User: The target is an H-type lectin domain-containing protein from an unclassified Epibacterium, possibly a single domain of it: MRTTRLRNPRTSIVQGDVEVFSEFDSGGTMWTGEGERERRLHLRFDEAFAAPPAIHLTASLMDMDHAAAYRAELVAEEISAEGFDVVFRTWSDSRVARVRAAWMAIGDMPFEDDWDVE
The starting antibody Fv is: VH: EVKLVESGGGLVKPGGSLKLSCAASGFTFSKYFMSWVRQSPEKRLEWVAEVSQKGNRKYYPDTVTGRFTISRDNAKNILYLEMSSLRSEDTAMYYCTRDDGDIGIPGGFAYWGQGTLVTVSA VL: DILLTQSPASLSASVGETVTITCRASENKSDNYAWYQQKQGKSPQLLVYNADTLAEGVPSRFSGSGSDTQFSLKINTLQPEDFGTYYCQHHYKYLWTFGGGTKLEIK

The two are predicted to dock like this:
């Protein structure tokens, strides 16, 4: 369990939605392949946080073949003040056509505006 | 239509300095990371700088770190590349590019200017 | 960081032939591979991004494929306007790496 303490008014919530992959039409290995498979997408924050933020990540779309077991792992990795990775994994005979993820980053932004008195 | 126009290239001696400009139009400039990519006389392509939407985050490869500075003026829609301590291997065509990675073209540069030539020779 | 080895370095082919250009990465970081076409005297033009997705306006005779460390650009039924130089490119985080290029010439 990880706790990130937020300090109002510095606290920012940054949200978005991203297509992790879409491989049905292209015949990509998430749809056509077997075994352990991974897709990784690096997301960049428009503005950097003061420190690595807390990330909440959830699938907003998961399009999988009904004929195989649903095997899906969706995680945030490489979390930094500047961005993070959205990582989707599947394995065995699962067939995944496409995935979209909704994400939220919560953390403190730096006091850059306080340095404009120069 | 998206348009990128580079300028400021020229002939300069080793150790010299030069400032390139890229005028942008046809899109909301401040919403995009912007980049510089150069092409050597041997036709090799090399990414040399990237800047965030507000201009406060800047990224460079080791080959130019400490010598090149990318910046932007969002009020004027101009991207800059300041080059110092220039070497003969910096001779190249310098292209301004828009980074569309946050809007559905991850990792690719869909829009390029026509380039401005920088020649570093004694 | 990633080294991209593009092969062949040059290729001669006739109109109507099908050709394949390959790009091999020294390690697997992401599938964010792009392909560019550059005609003499012009800026590079994006053909493929995300390894297998055609950029807008690119003819369907072009296709990208691959995974892990091996990626390919295939051009079906070459047309006269397809001759030029082709580059692969990899991107992860804040690093863009280009292949050495493949010159495609008319036979």
């Amino acid at each position: 369990m990880r706790t990130t303490r937020l300090r109002n008014p510095r606290t920012s919530i940054v949200q978005g939605d991203v297509e992790v992959f879409s491989e049905f039409d292209s015949g990509g290995t998430m749809w056509t392949g077997e075994g352990e498979r991974e897709r990784r997408l690096h997301l960049r924050f428009d503005e950097a946080f003061a420190a690595p933020p807390a990330i909440h990540l959830t699938a907003s779309l998961m399009d999988m073949d009904h004929a195989a077991a649903y095997r899906a792992e969706l995680v945030a990795e490489e979390i930094s003040a500047e961005g993070f990775d959205v990582v989707f994994r599947t394995w065995s005979d699962s067939r995944v056509a496409r995935v979209r993820a909704a994400w939220m980053a919560i953390g403190d932004m730096p006091f850059e505006d306080d340095w404009d008195v120069e | 239509e998206v348009k990128l126009v580079e300028s400021g290239g020229g002939l300069v001696k080793p150790g010299g300095s030069l400032k390139l400009s890229c005028a942008a139009s046809g899109f909301t400039f401040s919403k995009y990371f912007m980049s510089w990519v150069r092409q050597s006389p041997e036709k090799r392509l090399e990414w040399v700088a990237e800047v965030s939407q507000k201009g406060n985050r800047k990224y460079y490869p080791d080959t130019v770190t400490g010598r090149f500075t990318i910046s932007r003026d969002n009020a004027k829609n101009i991207l800059y590349l300041e080059m110092s301590s220039l070497r003969s291997e910096d001779t190249a065509m310098y292209y301004c590019t828009r980074d569309d990675g946050d809007i559905g073209i991850p990792g690719g540069f869909a829009y390029w200017g026509q380039g401005t030539l920088v020649t570093v020779s004694a | 960081d990633i080294l991209l080895t593009q092969s062949p370095a040059s290729l001669s082919a006739s109109v109507g032939e099908t050709v394949t250009i390959t790009c091999r990465a020294s390690e697997n970081k992401s599938d964010n591979y792009a392909w560019y076409q550059q005609k003499q005297g012009k800026s590079p033009q994006l053909l493929v991004y995300n390894a297998d997705t055609l950029a807008e306006g690119v003819p369907s005779r072009f296709s990208g494929s691959g995974s892990d460390t091996q990626f390919s650009l295939k051009i079906n039924t070459l047309q006269p306007e397809d001759f030029g130089t082709y580059y692969c490119q990899h991107h992860y985080k804040y690093l863009w790496t280009f292949g050495g290029g493949t010159k495609l010439e008319i036979k």

Where does it sit?

Model: Across charged strands and loops. Target Arg44 lies against VH Phe33 and VL Tyr94 and forms salt bridges with VH Glu50, Asp99 and Asp102. CDR-H2 reaches target Asp46, Glu47 and Glu82, while VL meets target Arg39, Arg40, His42, Glu78 and Asp85.

Numbering is sequential along each chain, and residues without a VH or VL label are the target's. All structures and binding effects here are computed, not measured.

User: True or false: with VH Lys54Ile, the antibody binds less well than the starting design, our incumbent.

Model: True, as predicted. This CDR-H2 lysine rests against Glu47 and forms a salt bridge with it. Isoleucine cannot pair with that charge, which may be why no reliable pose emerges.

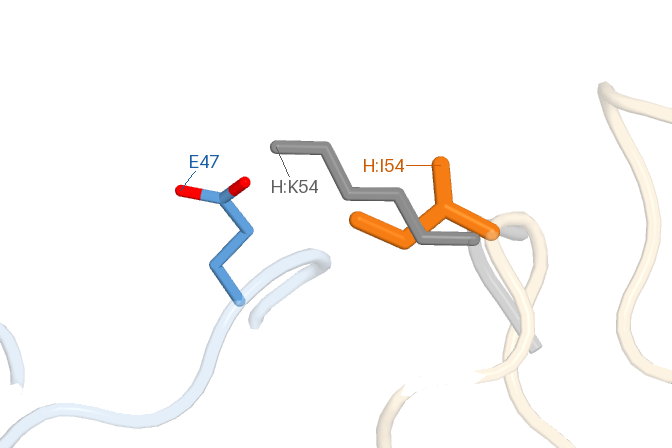
VH Lys54Ile beside Glu47, with old side chains gray, new ones orange and target residues blue. Throughout, dashed lines are the polar contacts of just the one model drawn; a bond that most other predictions lack is treated as absent in the text.

User: Are VH Gly101Ser, VL Asp31Asn and VL His91Tyr together likely to harm binding?

Model: No, they are predicted to help, and all three enter the incumbent. VL Asn31 trades a salt bridge with Arg39 for light contact with Glu23, Arg39 and Arg40. VL Tyr91 brushes Arg44, whereas the histidine has no steady partner. VH Ser101 grazes Arg44 as the glycine does. These contacts neither explain the gain nor single out a mutation.

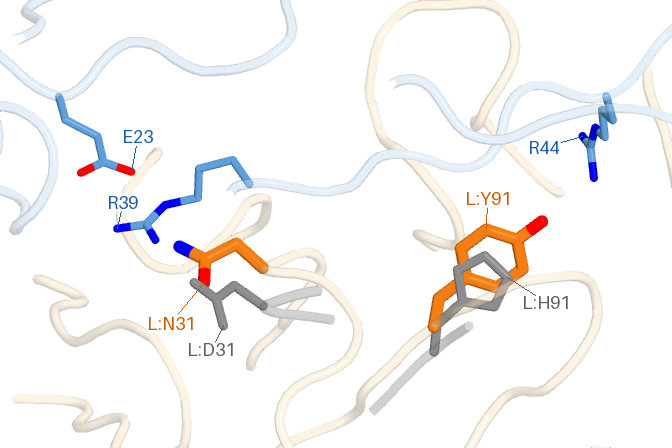
VL Asp31Asn and His91Tyr with Glu23, Arg39 and Arg44.

User: Would VL Lys29Tyr be worth keeping?

Model: Not especially; predicted binding barely changes, so the incumbent stands. Both side chains only skim Arg40, suggesting that this CDR-L1 position is peripheral.

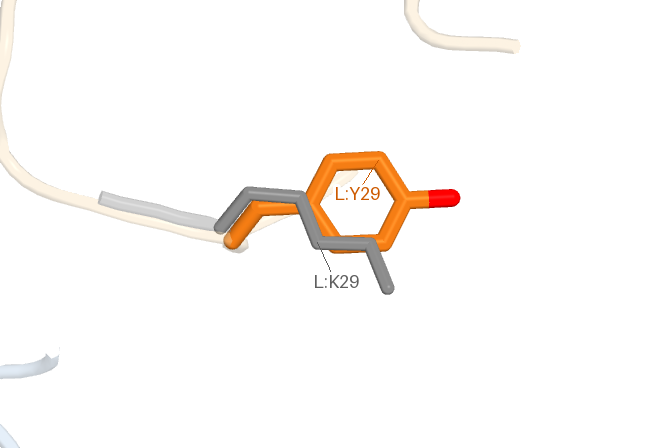
VL Lys29Tyr, with no target residue near enough to draw.

User: Is VH Glu50Gln likely to strengthen binding?

Model: No, it is predicted to be neutral and is left out. The salt bridge from CDR-H2 to Arg44 becomes a hydrogen bond. With other acids nearby, an uncharged polar partner apparently suffices.

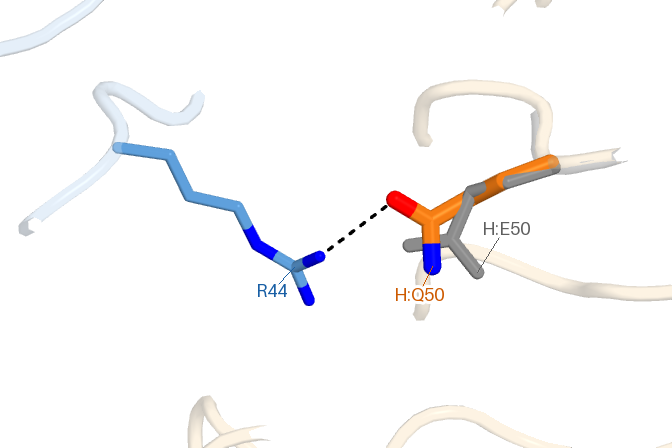
VH Glu50Gln beside Arg44.

User: What's the effect of VH Phe33Ser?

Model: Negative, and strongly so in the prediction. The CDR-H1 ring lies against Arg44, offering the kind of flat surface that suits arginine. Serine is probably too small to replace it, and the antibody has no dependable placement.

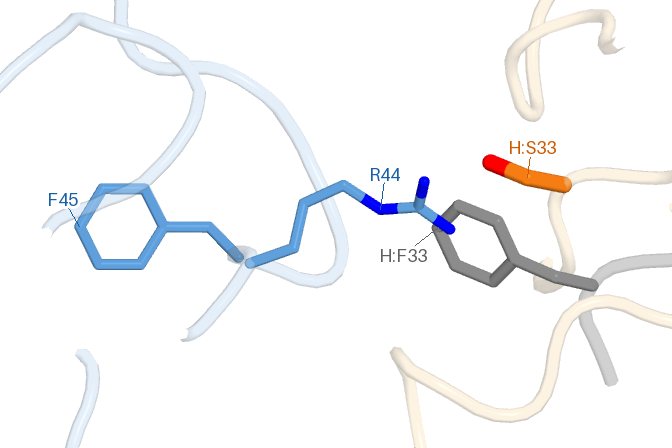
VH Phe33Ser with Arg44 and Phe45.

User: True or false: VL Tyr92Trp leaves the antibody binding less well than the incumbent.

Model: True, by a wide predicted margin. This CDR-L3 tyrosine nestles against Arg40, His42 and Asp85 and hydrogen-bonds to Asp85. Tryptophan is bulkier and lacks the hydroxyl; either difference could explain why no convincing pose remains.

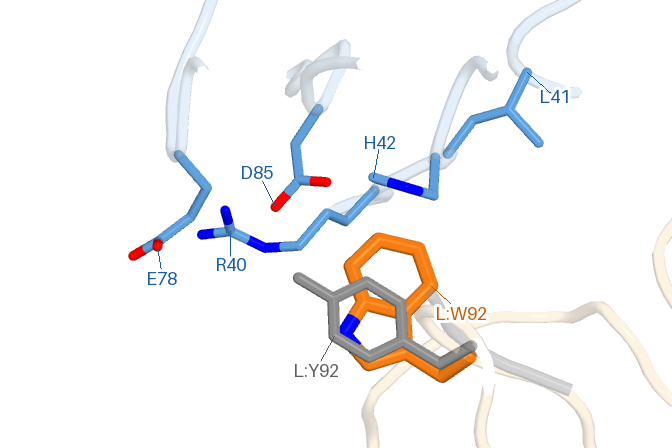
VL Tyr92Trp among Arg40, Leu41, His42, Glu78 and Asp85.

User: Is VH Asn56Phe likely to be harmful?

Model: No, it brings a large predicted gain and joins the incumbent. The asparagine makes no lasting contact, while phenylalanine lies against Asp46 and Glu47, plausibly covering their nonpolar carbons.

The pose shifts too. VH Ser52 and the VH Gln53 backbone gain hydrogen bonds to Asp46, replacing those from the VH Gln53 and Arg57 side chains. VH Lys54 loses its salt bridge to Glu47.

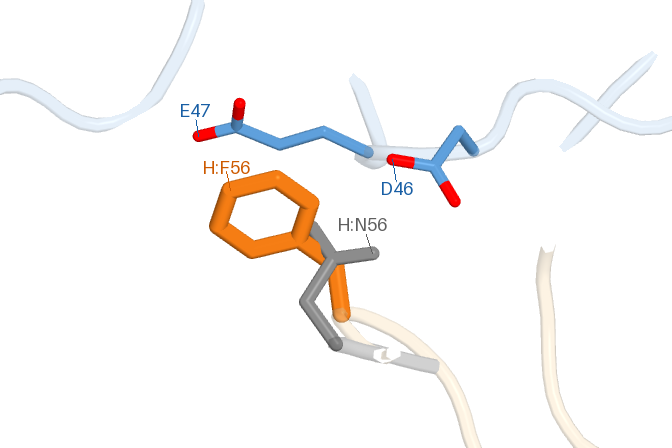
VH Asn56Phe with Asp46 and Glu47, the old binder overlaid on the new pose.

User: Would VH Ser52Tyr, VH Asp102Thr and VL Lys93Arg be worth adopting together?

Model: No, predicted binding falls sharply and the pose is different. VH Tyr52 lies against Glu82 instead of bonding to Asp46. VH Thr102 lacks the aspartate's contact with Leu43 and its bonds to Arg44. VL Arg93 preserves the lysine's His42 contact and Glu78 salt bridge. The VH mutations look more suspect, but neither is isolated.

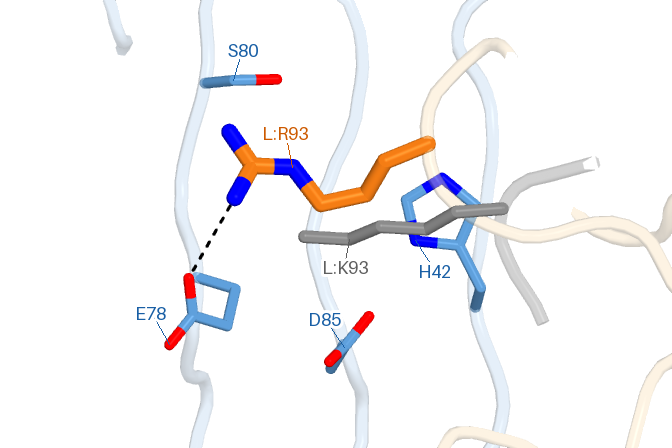
VL Lys93Arg with His42, Glu78, Ser80 and Asp85.

User: Is VH Phe33Trp likely to strengthen binding?

Model: No, it is predicted to weaken it. Tryptophan still rests on Arg44, but CDR-H3 loses contacts: VH Ser101 with Arg44, VH Asp102 with Leu43, and VH Ile105 with Glu19. The larger ring may disturb that loop. Since serine also fares poorly, phenylalanine seems well sized.

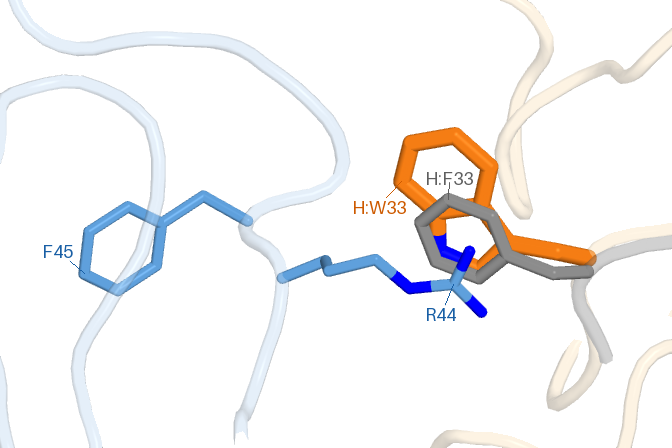
VH Phe33Trp with Arg44 and Phe45.

User: What do VH Asp102Val, VH Gly104Ala and VL Tyr92Glu do together?

Model: Harm, with a large predicted loss and no reliable pose. Valine cannot make the aspartate's salt bridge to Arg44. Alanine adds bulk where glycine skims Glu19, Val20 and Leu41. Glutamate removes the tyrosine ring and could repel Asp85. Their shares cannot be separated.

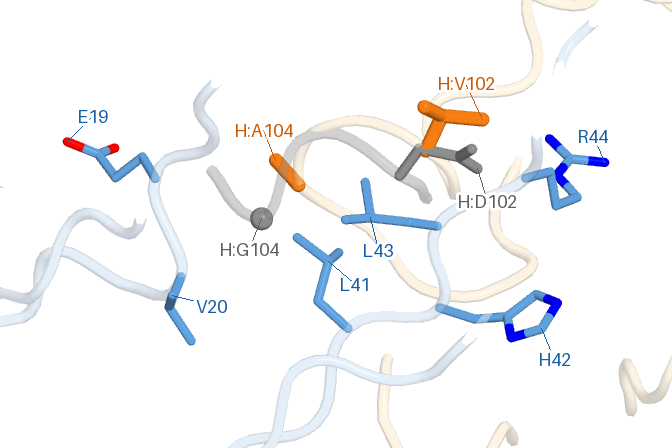
VH Asp102Val and Gly104Ala with Glu19, Val20 and Leu41 through Arg44.

User: True or false: reverting with VH Ser101Gly weakens binding.

Model: True, and the predicted drop is large. In the incumbent, this serine hydrogen-bonds to Arg44; glycine merely grazes His42 and Arg44. VH Asp102 also loses Leu43, and VH Ile105 loses Glu19 and Phe21. Serine matters in this background, perhaps by steadying CDR-H3.

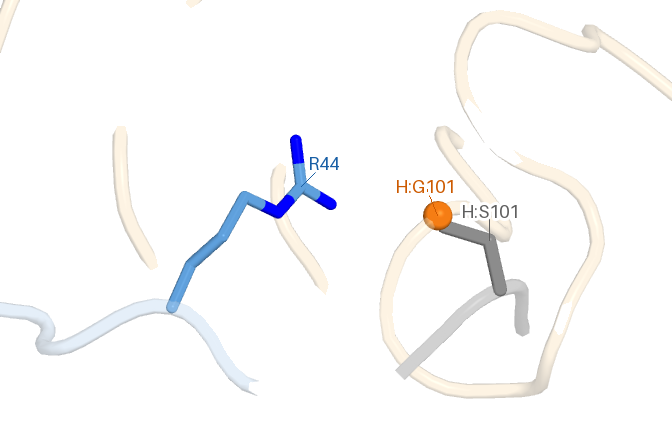
VH Ser101Gly beside Arg44.

User: Is VL Thr53Ile likely to be harmful?

Model: Yes, very harmful in the prediction. This CDR-L2 threonine lightly touches Glu23, Ser26, Gly28 and Arg39, while isoleucine keeps no steady contact. VL Asn50 loses Arg39, and VL Asp52 loses its hydrogen bond to Thr29, though it also escapes the like charge of Glu23. A small hydroxyl-bearing residue seems better suited to this polar patch.

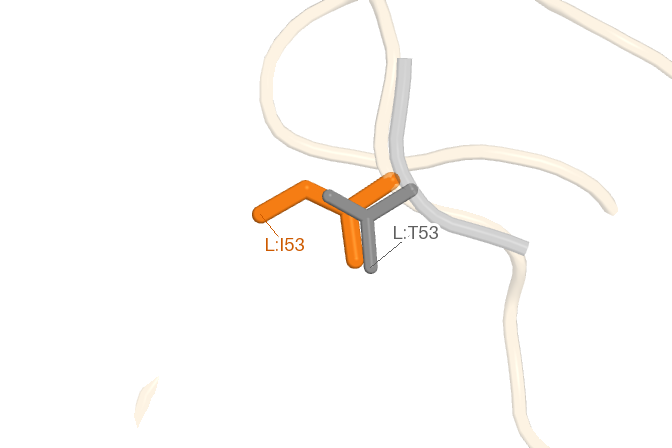
VL Thr53Ile, the old binder overlaid on the new pose, with no target residue near enough to draw.

User: Would VH Ile103Ser be worth keeping?

Model: No, predicted binding declines steeply, leaving no trustworthy pose. The isoleucine only brushes Val18, Glu19 and Leu41, so direct contacts hardly explain this. Its bulk may help shape CDR-H3.

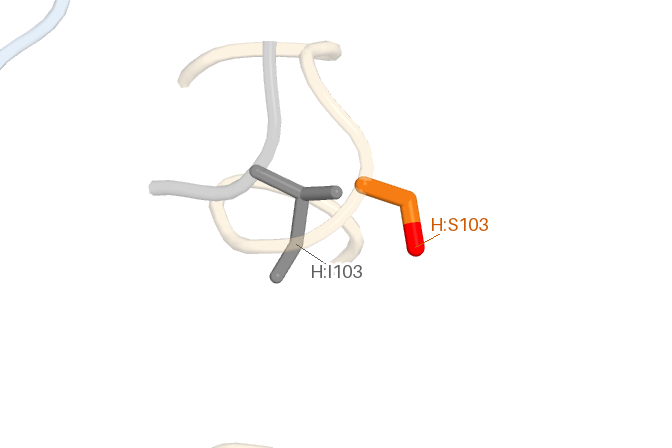
VH Ile103Ser overlaid on the earlier design's pose, with no target residue near enough to draw.

User: Is VH Asp102Ile likely to strengthen binding?

Model: Yes, it is predicted to, and the incumbent takes it. Isoleucine gives up the aspartate's Leu43 contact and bonds to Arg44, and only grazes Asp17 and Val18. However, VH Ile103 gains a backbone-to-backbone hydrogen bond with Glu19, and VL Leu54 meets Ser26. VH Arg57 loses its Asp46 contact and its bonds to the Phe45 and Glu82 backbones.

The gain may come from CDR-H3 settling against the Glu19 strand. Losing the aspartate's charge therefore seems insufficient to explain the trials containing threonine or valine here.

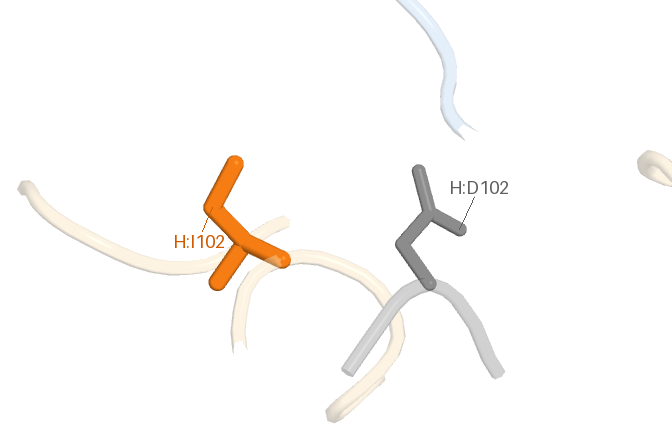
VH Asp102Ile, the old binder overlaid on the new pose, with no target residue near enough to draw.

User: What's the effect of VH Ser52Gly, VH Tyr59Asn and VL Tyr94Ser together?

Model: Negative, by prediction, with a different pose. VH Ser52 hydrogen-bonds to Asp46's side chain and backbone, VH Tyr59 skims Arg44, and VL Tyr94 lies against it. None of the smaller replacements holds a steady contact, and any could contribute to the decline.

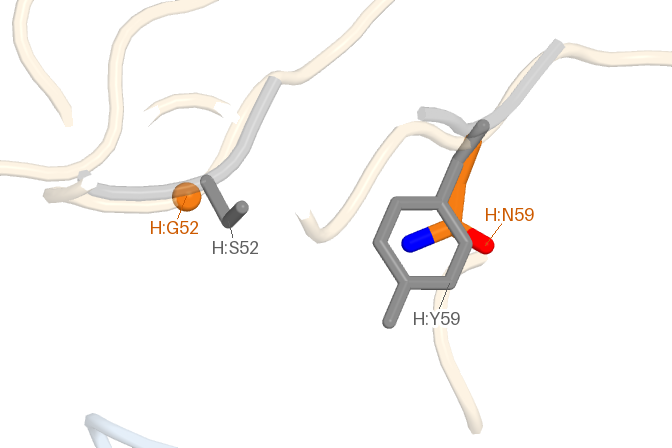
VH Ser52Gly and Tyr59Asn, the old binder overlaid on the new pose, with no target residue near enough to draw.

User: True or false: with VH Ile102 now in place, VH Ile103Ser weakens binding.

Model: True, again by a large predicted margin. The backbone bond to Glu19 gives way to a hydrogen bond with Asp17's backbone, and the pose shifts. VL Asn31 gains a backbone bond with Arg40 and VL Tyr91 meets His42, but VH Ser52 loses its hold on Asp46. In both backgrounds, isoleucine may be positioning the loop.

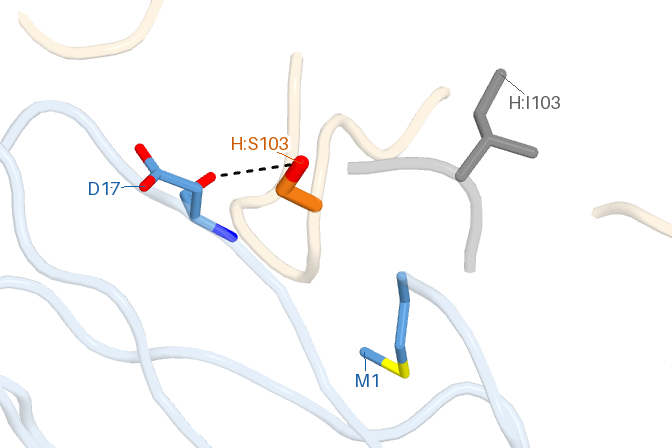
VH Ile103Ser with Met1 and Asp17, the old binder overlaid on the new pose.

User: Which design comes out best?

Model: The one carrying VH Asn56Phe, Gly101Ser and Asp102Ile with VL Asp31Asn and His91Tyr. It is predicted to bind far better than the start, with a confidently modelled interface.

Its sequence is: VH: EVKLVESGGGLVKPGGSLKLSCAASGFTFSKYFMSWVRQSPEKRLEWVAEVSQKGFRKYYPDTVTGRFTISRDNAKNILYLEMSSLRSEDTAMYYCTRDDSIIGIPGGFAYWGQGTLVTVSA VL: DILLTQSPASLSASVGETVTITCRASENKSNNYAWYQQKQGKSPQLLVYNADTLAEGVPSRFSGSGSDTQFSLKINTLQPEDFGTYYCQHYYKYLWTFGGGTKLEIK

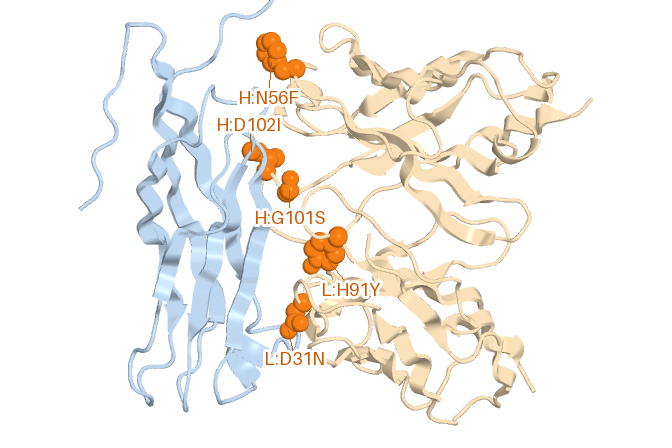
The final complex, target pale blue and binder pale orange, with side chains that differ from the start as orange spheres.

User: What does this target want from a binder?

Model: The predictions favor aromatic and polar partners around Arg44: VH Phe33, VL Tyr94 and VL Trp96, with VH Asp99 and either glutamate or glutamine at VH 50. At Asp46 and Glu47, they favor the ring of VH Phe56 beside hydrogen bonds from VH Ser52 and the neighboring backbone.

Near the Glu19 strand, they favor VH Ser101 followed by isoleucines at VH 102 and 103, with VH Ile105 against Phe21. VL Tyr92 suits Arg40, His42 and Asp85, a positive side chain at VL 93 pairs with Glu78, and VL Thr53 hydrogen-bonds to Glu23.

They disfavor tryptophan at VH 33 or VL 92, serine at VH 33 or 103, glycine at VH 101, and isoleucine at VL 53 or, at least in the starting pose, VH 54. Several salt bridges appear dispensable, so loop fit seems to count for more than pairing every charge.